# Side-chain replacements in a minibinder against RlpA

The target is the probable endolytic peptidoglycan transglycosylase RlpA from unclassified Bacteroidota.

Target sequence: MHAQESVVDSVWKPVYCDTGYASFYANKFEGRRTANGERYRKKYFTAAHKTLPFGTFLKVTNPKNYKWVIVRVNDRGPHHKKRIIDLSFKAAKHLGIMRSSGIAKVYIEEVPKISPQQKE

Starting binder sequence: MSKKRKKRRIKIIKEYLDENIEVVEEFKKQPGTPSISFILDSLKILRKYYKNPKKGIKEVGEYGKKQGFTKKMTNQVLYFILSPLVKKLKKADQ

Structure prediction before any mutation:
């Protein structure tokens, strides 16, 4: 058994995770204000989430190809009940979901918060 | 494990780590990103030892200890990085 498999078999779980459908921003949204007051830029790794605090970092994984990105929550939505996240163009492109019907199943989890101050 | 299967796994590990180093570096360059340096450094250590993953994992542990992280924190980062890789390797073996 590989050592990396042993680490994965640990009982660690993220504070937040979810599985559901993602879509991505259309090009026409470039430059529009997001809910946190920023402007949407297709070149950045950002996302809309229904409830997570702005500034939250999420790992988004495409389970079909195991690609992942890190995105920062800077917007609210999606307002569609079956979608859990809307991705920036850059995030969606890297994940390889640009060829789907505009939606794809993803796994999302909060990025671990890492601080040296947690030493003993 | 056959030599062909081991060579395939090593190739998958290398490509996975190369791709994800690029992703994290691009993310880190953006405005409003707090430090994710330990995740990036851990990826680079694993990449350095990609032919011997047990050694890479051990070296991430030693690096985390030197940086003042707990073993639990370091294991969380290893899980974060390695979980998709393990699933990819298992699928490739089918």
């Amino acid at each position: 058994m590989h050592a990396q498999e042993s680490v994965v078999d640990s009982v660690w779980k993220p504070v937040y995770c979810d599985t559901g459908y993602a879509s991505f921003y259309a090009n026409k949204f470039e430059g529009r204000r997001t809910a946190n007051g920023e402007r949407y830029r297709k070149k950045y790794f950002t996302a809309a989430h229904k409830t997570l605090p702005f500034g939250t970092f999420l790992k988004v994984t495409n389970p079909k190809n195991y690609k992942w990105v890190i995105v920062r929550v800077n917007d609210r939505g999606p307002h569609h009940k079956k979608r859990i996240i809307d991705l920036s163009f850059k995030a969606a492109k890297h994940l390889g979901i640009m060829r789907s019907s505009g939606i794809a199943k993803v796994y999302i989890e909060e990025v671990p918060k890492i601080s040296p101050q947690q030493k003993e | 494990m056959s030599k062909k299967r081991k060579k395939r796994r090593i190739k998958i590990i290398k490509e996975y780590l190369d791709e994800n180093i690029e992703v994290v570096e691009e993310f880190k360059k953006q405005p409003g990103t707090p430090s994710i340096s330990f995740i990036l450094d851990s990826l680079k250590i694993l990449r350095k030892y990609y032919k011997n993953p047990k050694k890479g994992i051990k070296e991430v542990g030693e690096y985390g200890k030197k940086q003042g992280f707990t073993k639990k924190m370091t294991n969380q980062v290893l899980y974060f990085i390695l979980s998709p890789l393990v699933k990819k390797l298992k699928k490739a073996d089918q």

All structures, and all judgments of whether binding rises, falls or holds steady, are computed rather than measured.

Step 1. After I13->V, the binder is predicted to hold the target about as tightly as the starting design does. Both side chains, in helix 1, only graze target Q4, so removing one carbon changes little at the interface. The starting design remains the current lead.

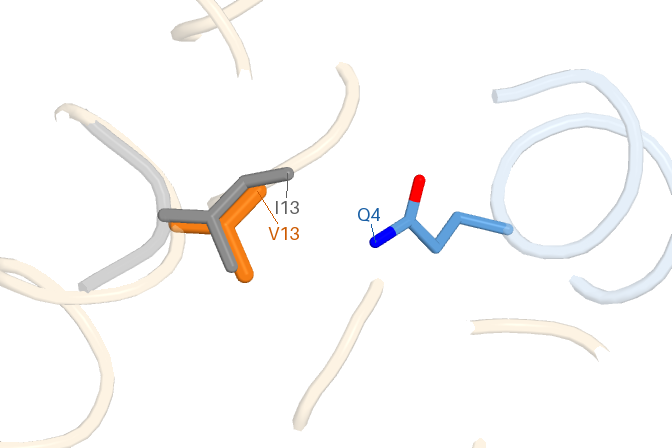
I13->V beside target Q4, with the old side chain gray, the new one orange and target residues blue. Here and below, any dashes link polar atoms that lie close in one sampled model; the description keeps to bonds found in a majority of the models.

Step 2. With L82->S and V86->D included, the binder is expected to track the current lead closely. In helix 4, L82 rests against target Q4, and V86 against target Q4, E5 and V8. Neither polar replacement keeps a steady contact, suggesting that these interactions contribute little. The pair is set aside.

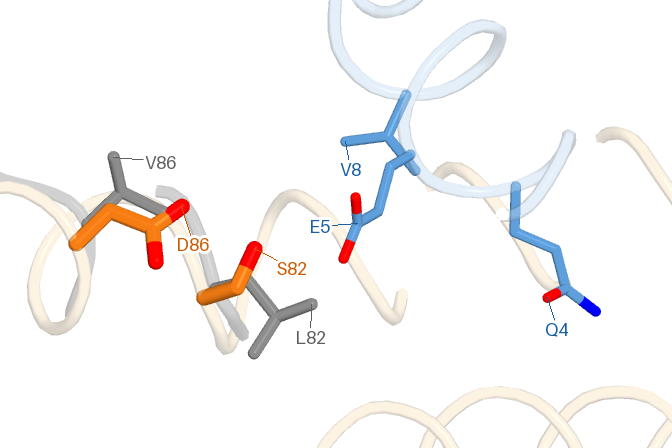
L82->S and V86->D with target Q4, E5 and V8.

Step 3. The binder with L82->V matches the current lead in predicted binding. The shorter valine no longer reaches target Q4, which again marks that contact as dispensable. Leucine stays.

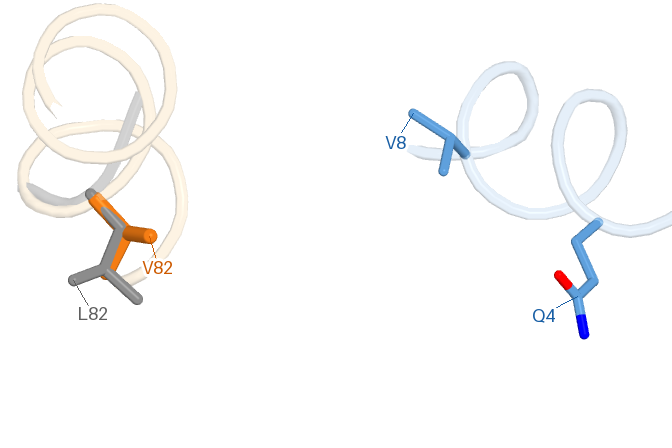
L82->V with target Q4 and V8.

Step 4. Following I13->T and P53->S, predicted binding is greatly reduced. T13 loses the glancing contact with target Q4, while S53, in helix 3, trades proline's packing against Q4 for a hydrogen bond. These small changes do not explain so large a loss. Either polar replacement might unsettle the binder's own helices, but their effects cannot be separated. Both are dropped.

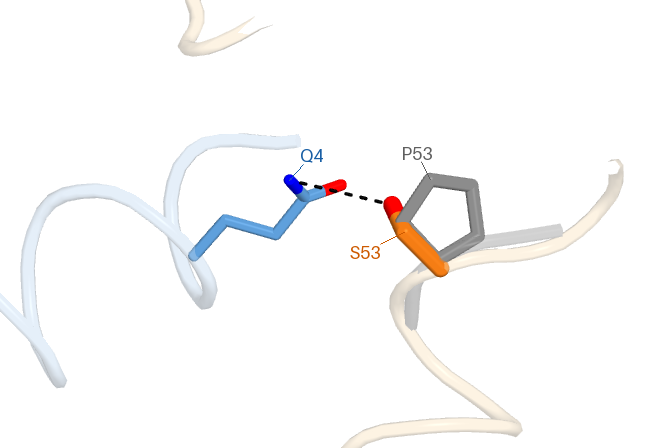
P53->S with target Q4.

Step 5. After V23->I and V86->E, the modelled grip on the target is about as tight as the current lead's. In helix 1, isoleucine preserves valine's contacts with target V69 and H94, so there appears to be room for an extra carbon. E86 keeps target V8 but gives up Q4 and E5. Neither replacement is adopted.

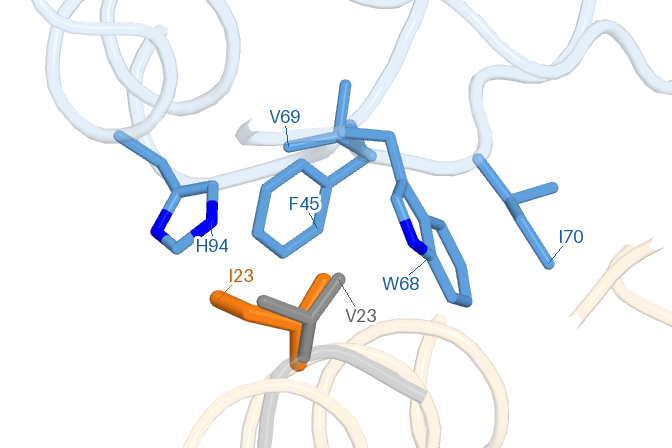
V23->I with target F45, W68, V69, I70 and H94.

Step 6. With Q76->M included, the binder is expected to outbind the current lead. Glutamine at this helix 4 position lies against target W12, whereas methionine also reaches target P112. A flexible, nonpolar chain plausibly suits these two rings. The benefit may also be indirect: binder S35 gains a hydrogen bond to the target P112 backbone and binder E26 meets target F45, although binder Q30 loses its hold on F45. This variant becomes the current lead.

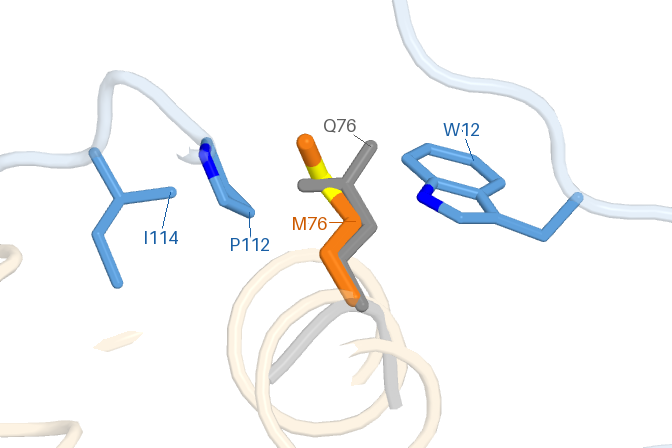
Q76->M with target W12, P112 and I114.

Step 7. The binder with F27->I is predicted to underperform the current lead. From helix 1, phenylalanine nestles among target F45, F57, I70, V71 and R72. Isoleucine is also hydrophobic but loses V71 and R72, which suggests that the site needs the reach and flat shape of the ring. F27 is retained.

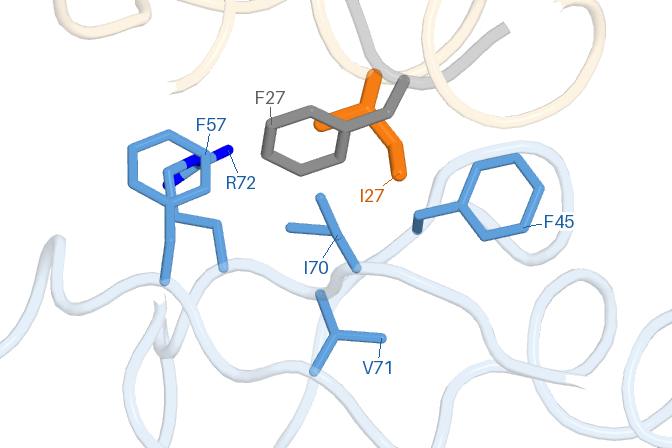
F27->I with target F45, F57, I70, V71 and R72.

Step 8. Following S83->K, computed binding is essentially unaltered. The serine in helix 4 only brushes target V8, while lysine extends to form a hydrogen bond with target Y107. The cost of ordering a long side chain and stripping away its water may cancel that gain. The replacement is not kept.

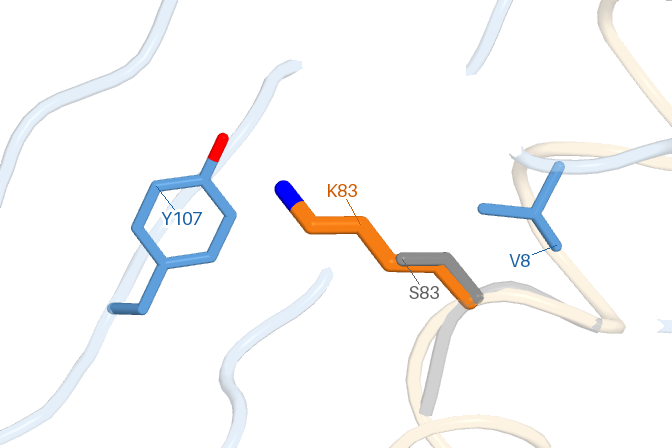
S83->K with target V8 and Y107.

Step 9. After Q67->K and M76->A, the binder is predicted to hold the target more loosely than the current lead does. Position 67, in helix 3, skims target P116 with either residue. A76 still touches target W12 and P112, but offers less surface, and the neighboring contacts gained in step 6 disappear. Alanine is thus the likelier cause, though the pair does not isolate it. Both replacements are discarded.

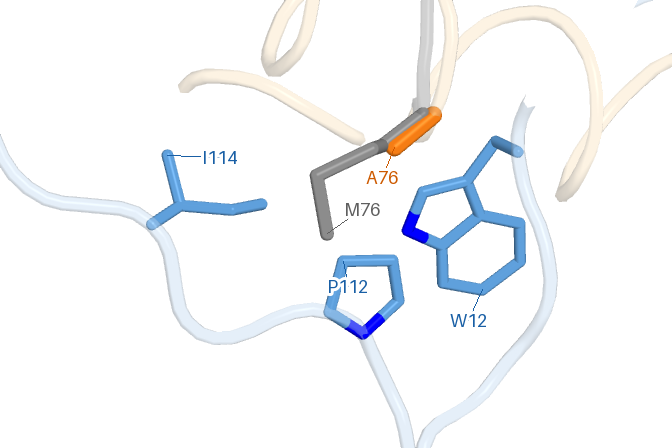
M76->A with target W12, P112 and I114.

Step 10. With F27->T and F80->Y included, the binder is expected to underperform the current lead. T27 forms a hydrogen bond to the target I70 backbone but loses target F45, V71 and R72. In helix 4, Y80 keeps the backbone hydrogen bond to target K59, yet leaves target W68 and I70 and meets E109. Both replacements sacrifice hydrophobic contact, so either could be responsible, and neither is kept.

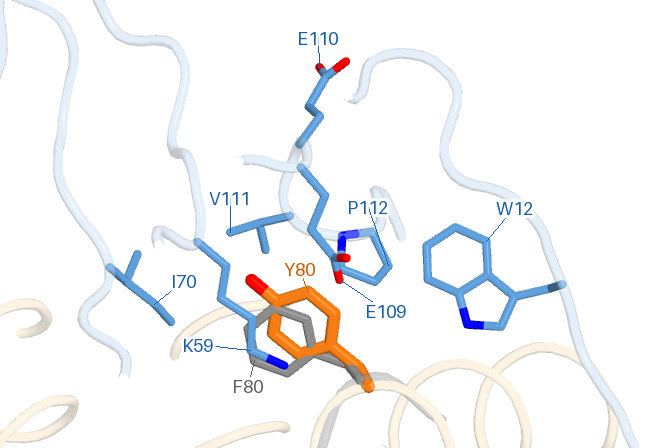
F80->Y with target residues including K59, I70, E109, V111 and P112.

Step 11. The binder with N20->Y and K87->I matches the current lead in modelled binding. Y20, in helix 1, stays against target W68 and adds a hydrogen bond to its backbone, but binder Y16 loses its packing there, perhaps an even trade. I87, in helix 4, leans on target Y66 as lysine does. The current lead stands.

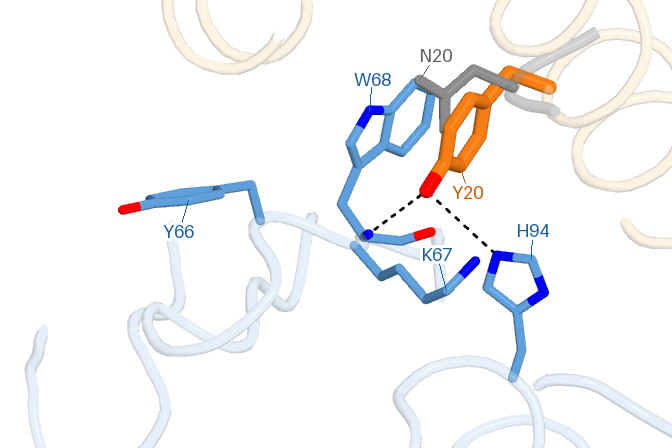
N20->Y with target Y66, K67, W68 and H94.

Step 12. Following F80->D and K87->L, predicted binding falls sharply. D80 retains the backbone hydrogen bond but loses all the ring's packing against target K59, W68, I70, V111 and P112. It also places a negative charge near target E109. L87 still touches target Y66, so lost packing and charge repulsion at position 80 are the more probable causes. The pair is rejected.

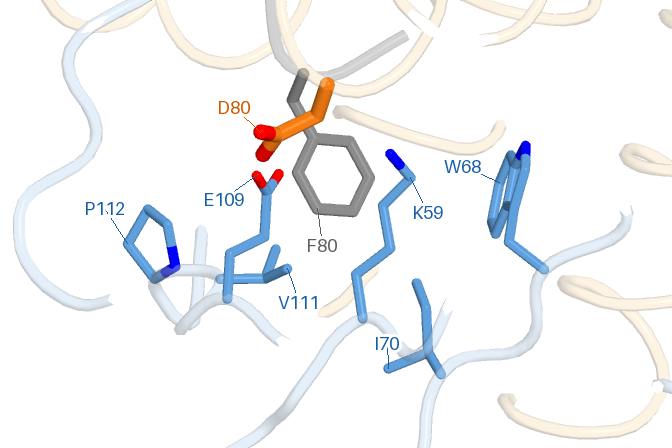
F80->D with target K59, W68, I70, E109, V111 and P112.

Step 13. After F38->Q, the binder's computed hold on the target is looser than the current lead's. Both residues contact target I114 from helix 2, but a polar amide is probably a poorer partner for isoleucine than a phenyl ring. Binder S35 also loses its hydrogen bond to the I114 backbone. F38 stays.

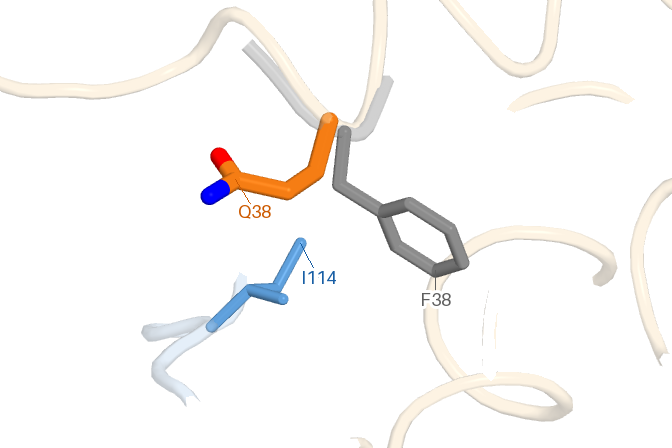
F38->Q with target I114.

Step 14. With E26->V included, the binder is expected to fall far short of the current lead. The glutamate in helix 1 lies against target F45 and forms a salt bridge with target K90. The valine variant cannot be placed reliably on the target, so its contacts are unknown. Valine cannot supply the charge pair and is less favorable in a helix, and either could matter. E26 is retained.

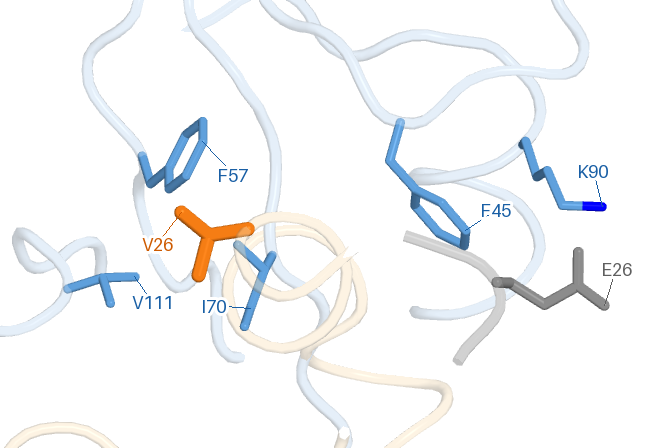
E26->V laid onto the earlier design's pose, with target residues including F45 and K90.

Step 15. The binder with I57->V is predicted to match the current lead. From helix 3, isoleucine contacts target A3, Q4 and V7, whereas valine only just reaches V7. Once more, contact with the target's N-terminal helix is trimmed at little apparent cost. The replacement is not carried forward.

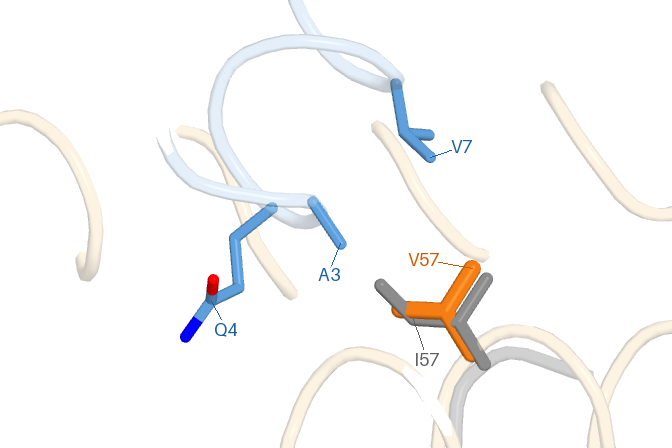
I57->V with target A3, Q4 and V7.

Step 16. Following R9->L and L89->M, modelled binding is about the same. R9 in helix 1 and L89 in helix 4 have only marginal contact with target Q4, and neither replacement engages the target steadily. Both positions appear peripheral, and the current lead is unchanged.

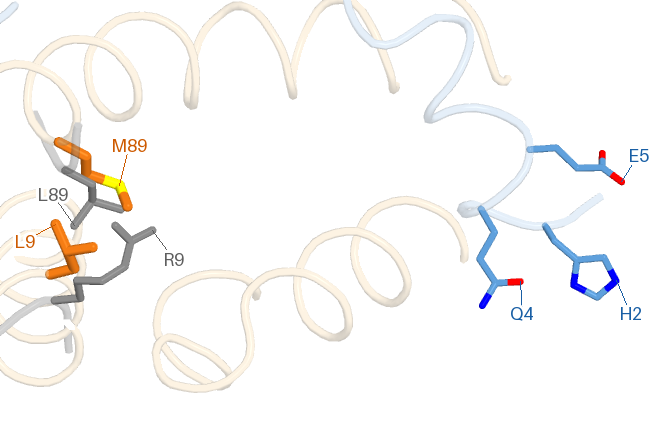
R9->L and L89->M with target H2, Q4 and E5.

Step 17. After P31->D and M73->Q, the binder is predicted to hold the target more tightly than the current lead does. P31, in the loop after helix 1, has no steady partner, whereas aspartate touches target F57 and forms a salt bridge with target R72. In helix 4, Q73 preserves methionine's contact with target I114 and adds a hydrogen bond to the target S115 backbone. Binder Q30 also regains its hold on target F45. Each replacement supplies a complementary polar partner, so either or both may help. The variant becomes the current lead.

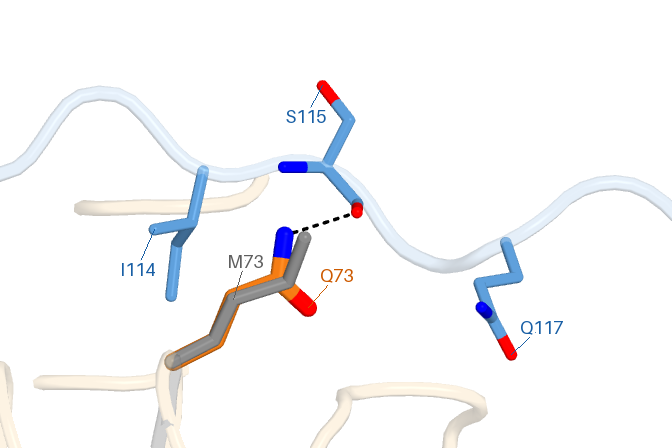
M73->Q with target I114, S115 and Q117.

Step 18. With S35->T and M76->E included, the binder is expected to track the current lead closely. T35, in helix 2, keeps the hydrogen bond to the target I114 backbone and adds packing there, but loses the bond to target P112. E76 keeps methionine's contact with P112 while lying against target W12 and hydrogen bonding to it. Gains and losses may balance, and position 76 evidently need not be nonpolar in this setting. Neither replacement is adopted.

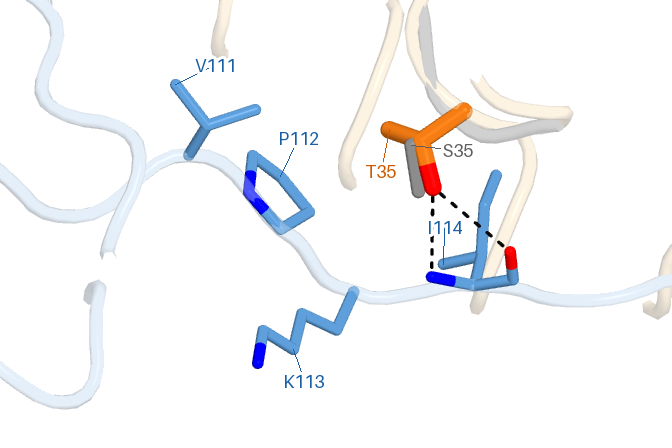
S35->T with target V111, P112, K113 and I114.

Step 19. The binder with F27->Y and L82->I underperforms the current lead in predicted binding. Y27 keeps target F45, I70 and V71 but loses F57 and R72, while position 82 shifts from target Q4 to V8. Since position 82 tolerates other replacements, the added hydroxyl at 27 is the likelier cause. Both are dropped.

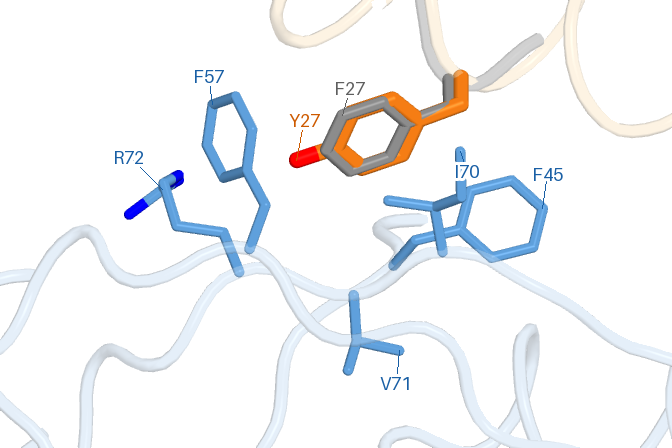
F27->Y with target F45, F57, I70, V71 and R72.

The best design is the lead from step 17, which carries P31->D, M73->Q and Q76->M. It is predicted to bind far better than the starting design, and its interface is modelled with confidence.

Final sequence: MSKKRKKRRIKIIKEYLDENIEVVEEFKKQDGTPSISFILDSLKILRKYYKNPKKGIKEVGEYGKKQGFTKKQTNMVLYFILSPLVKKLKKADQ

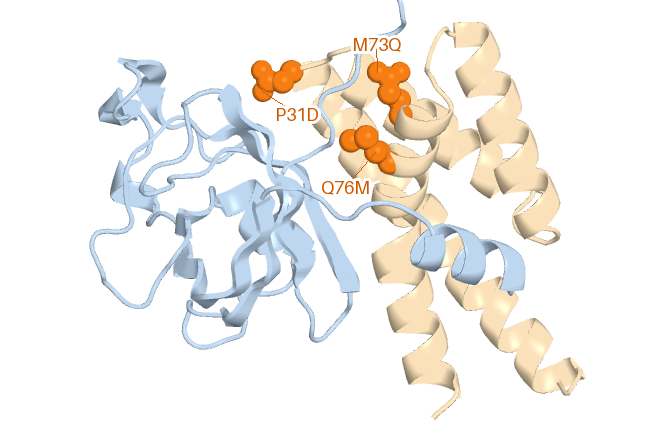
The final complex, with the target pale blue, the binder pale orange and the side chains that differ from the start as orange spheres.

The predictions favor a binder built around phenylalanines: F27 among target F45, F57, I70, V71 and R72, F80 against target W68, I70, V111 and P112, and F38 beside target I114. At binder position 76, near target W12 and P112, methionine does better than glutamine, and glutamate is tolerated alongside T35. Around these sites, the predictions favor matched polar groups: binder E26 facing target K90 and, tested only together, binder D31 facing target R72 and binder Q73 reaching the target S115 backbone.

Binder positions 9, 57, 82, 86 and 89, near the target's N-terminal helix, accept changes with little predicted effect. The changes to avoid are shrinking F27, making F38 polar and replacing E26 with valine. On the evidence of paired replacements, the predictions also disfavor tyrosine at 27 or 80, alanine at 76, T13 combined with S53, and a negative charge at 80 beside target E109.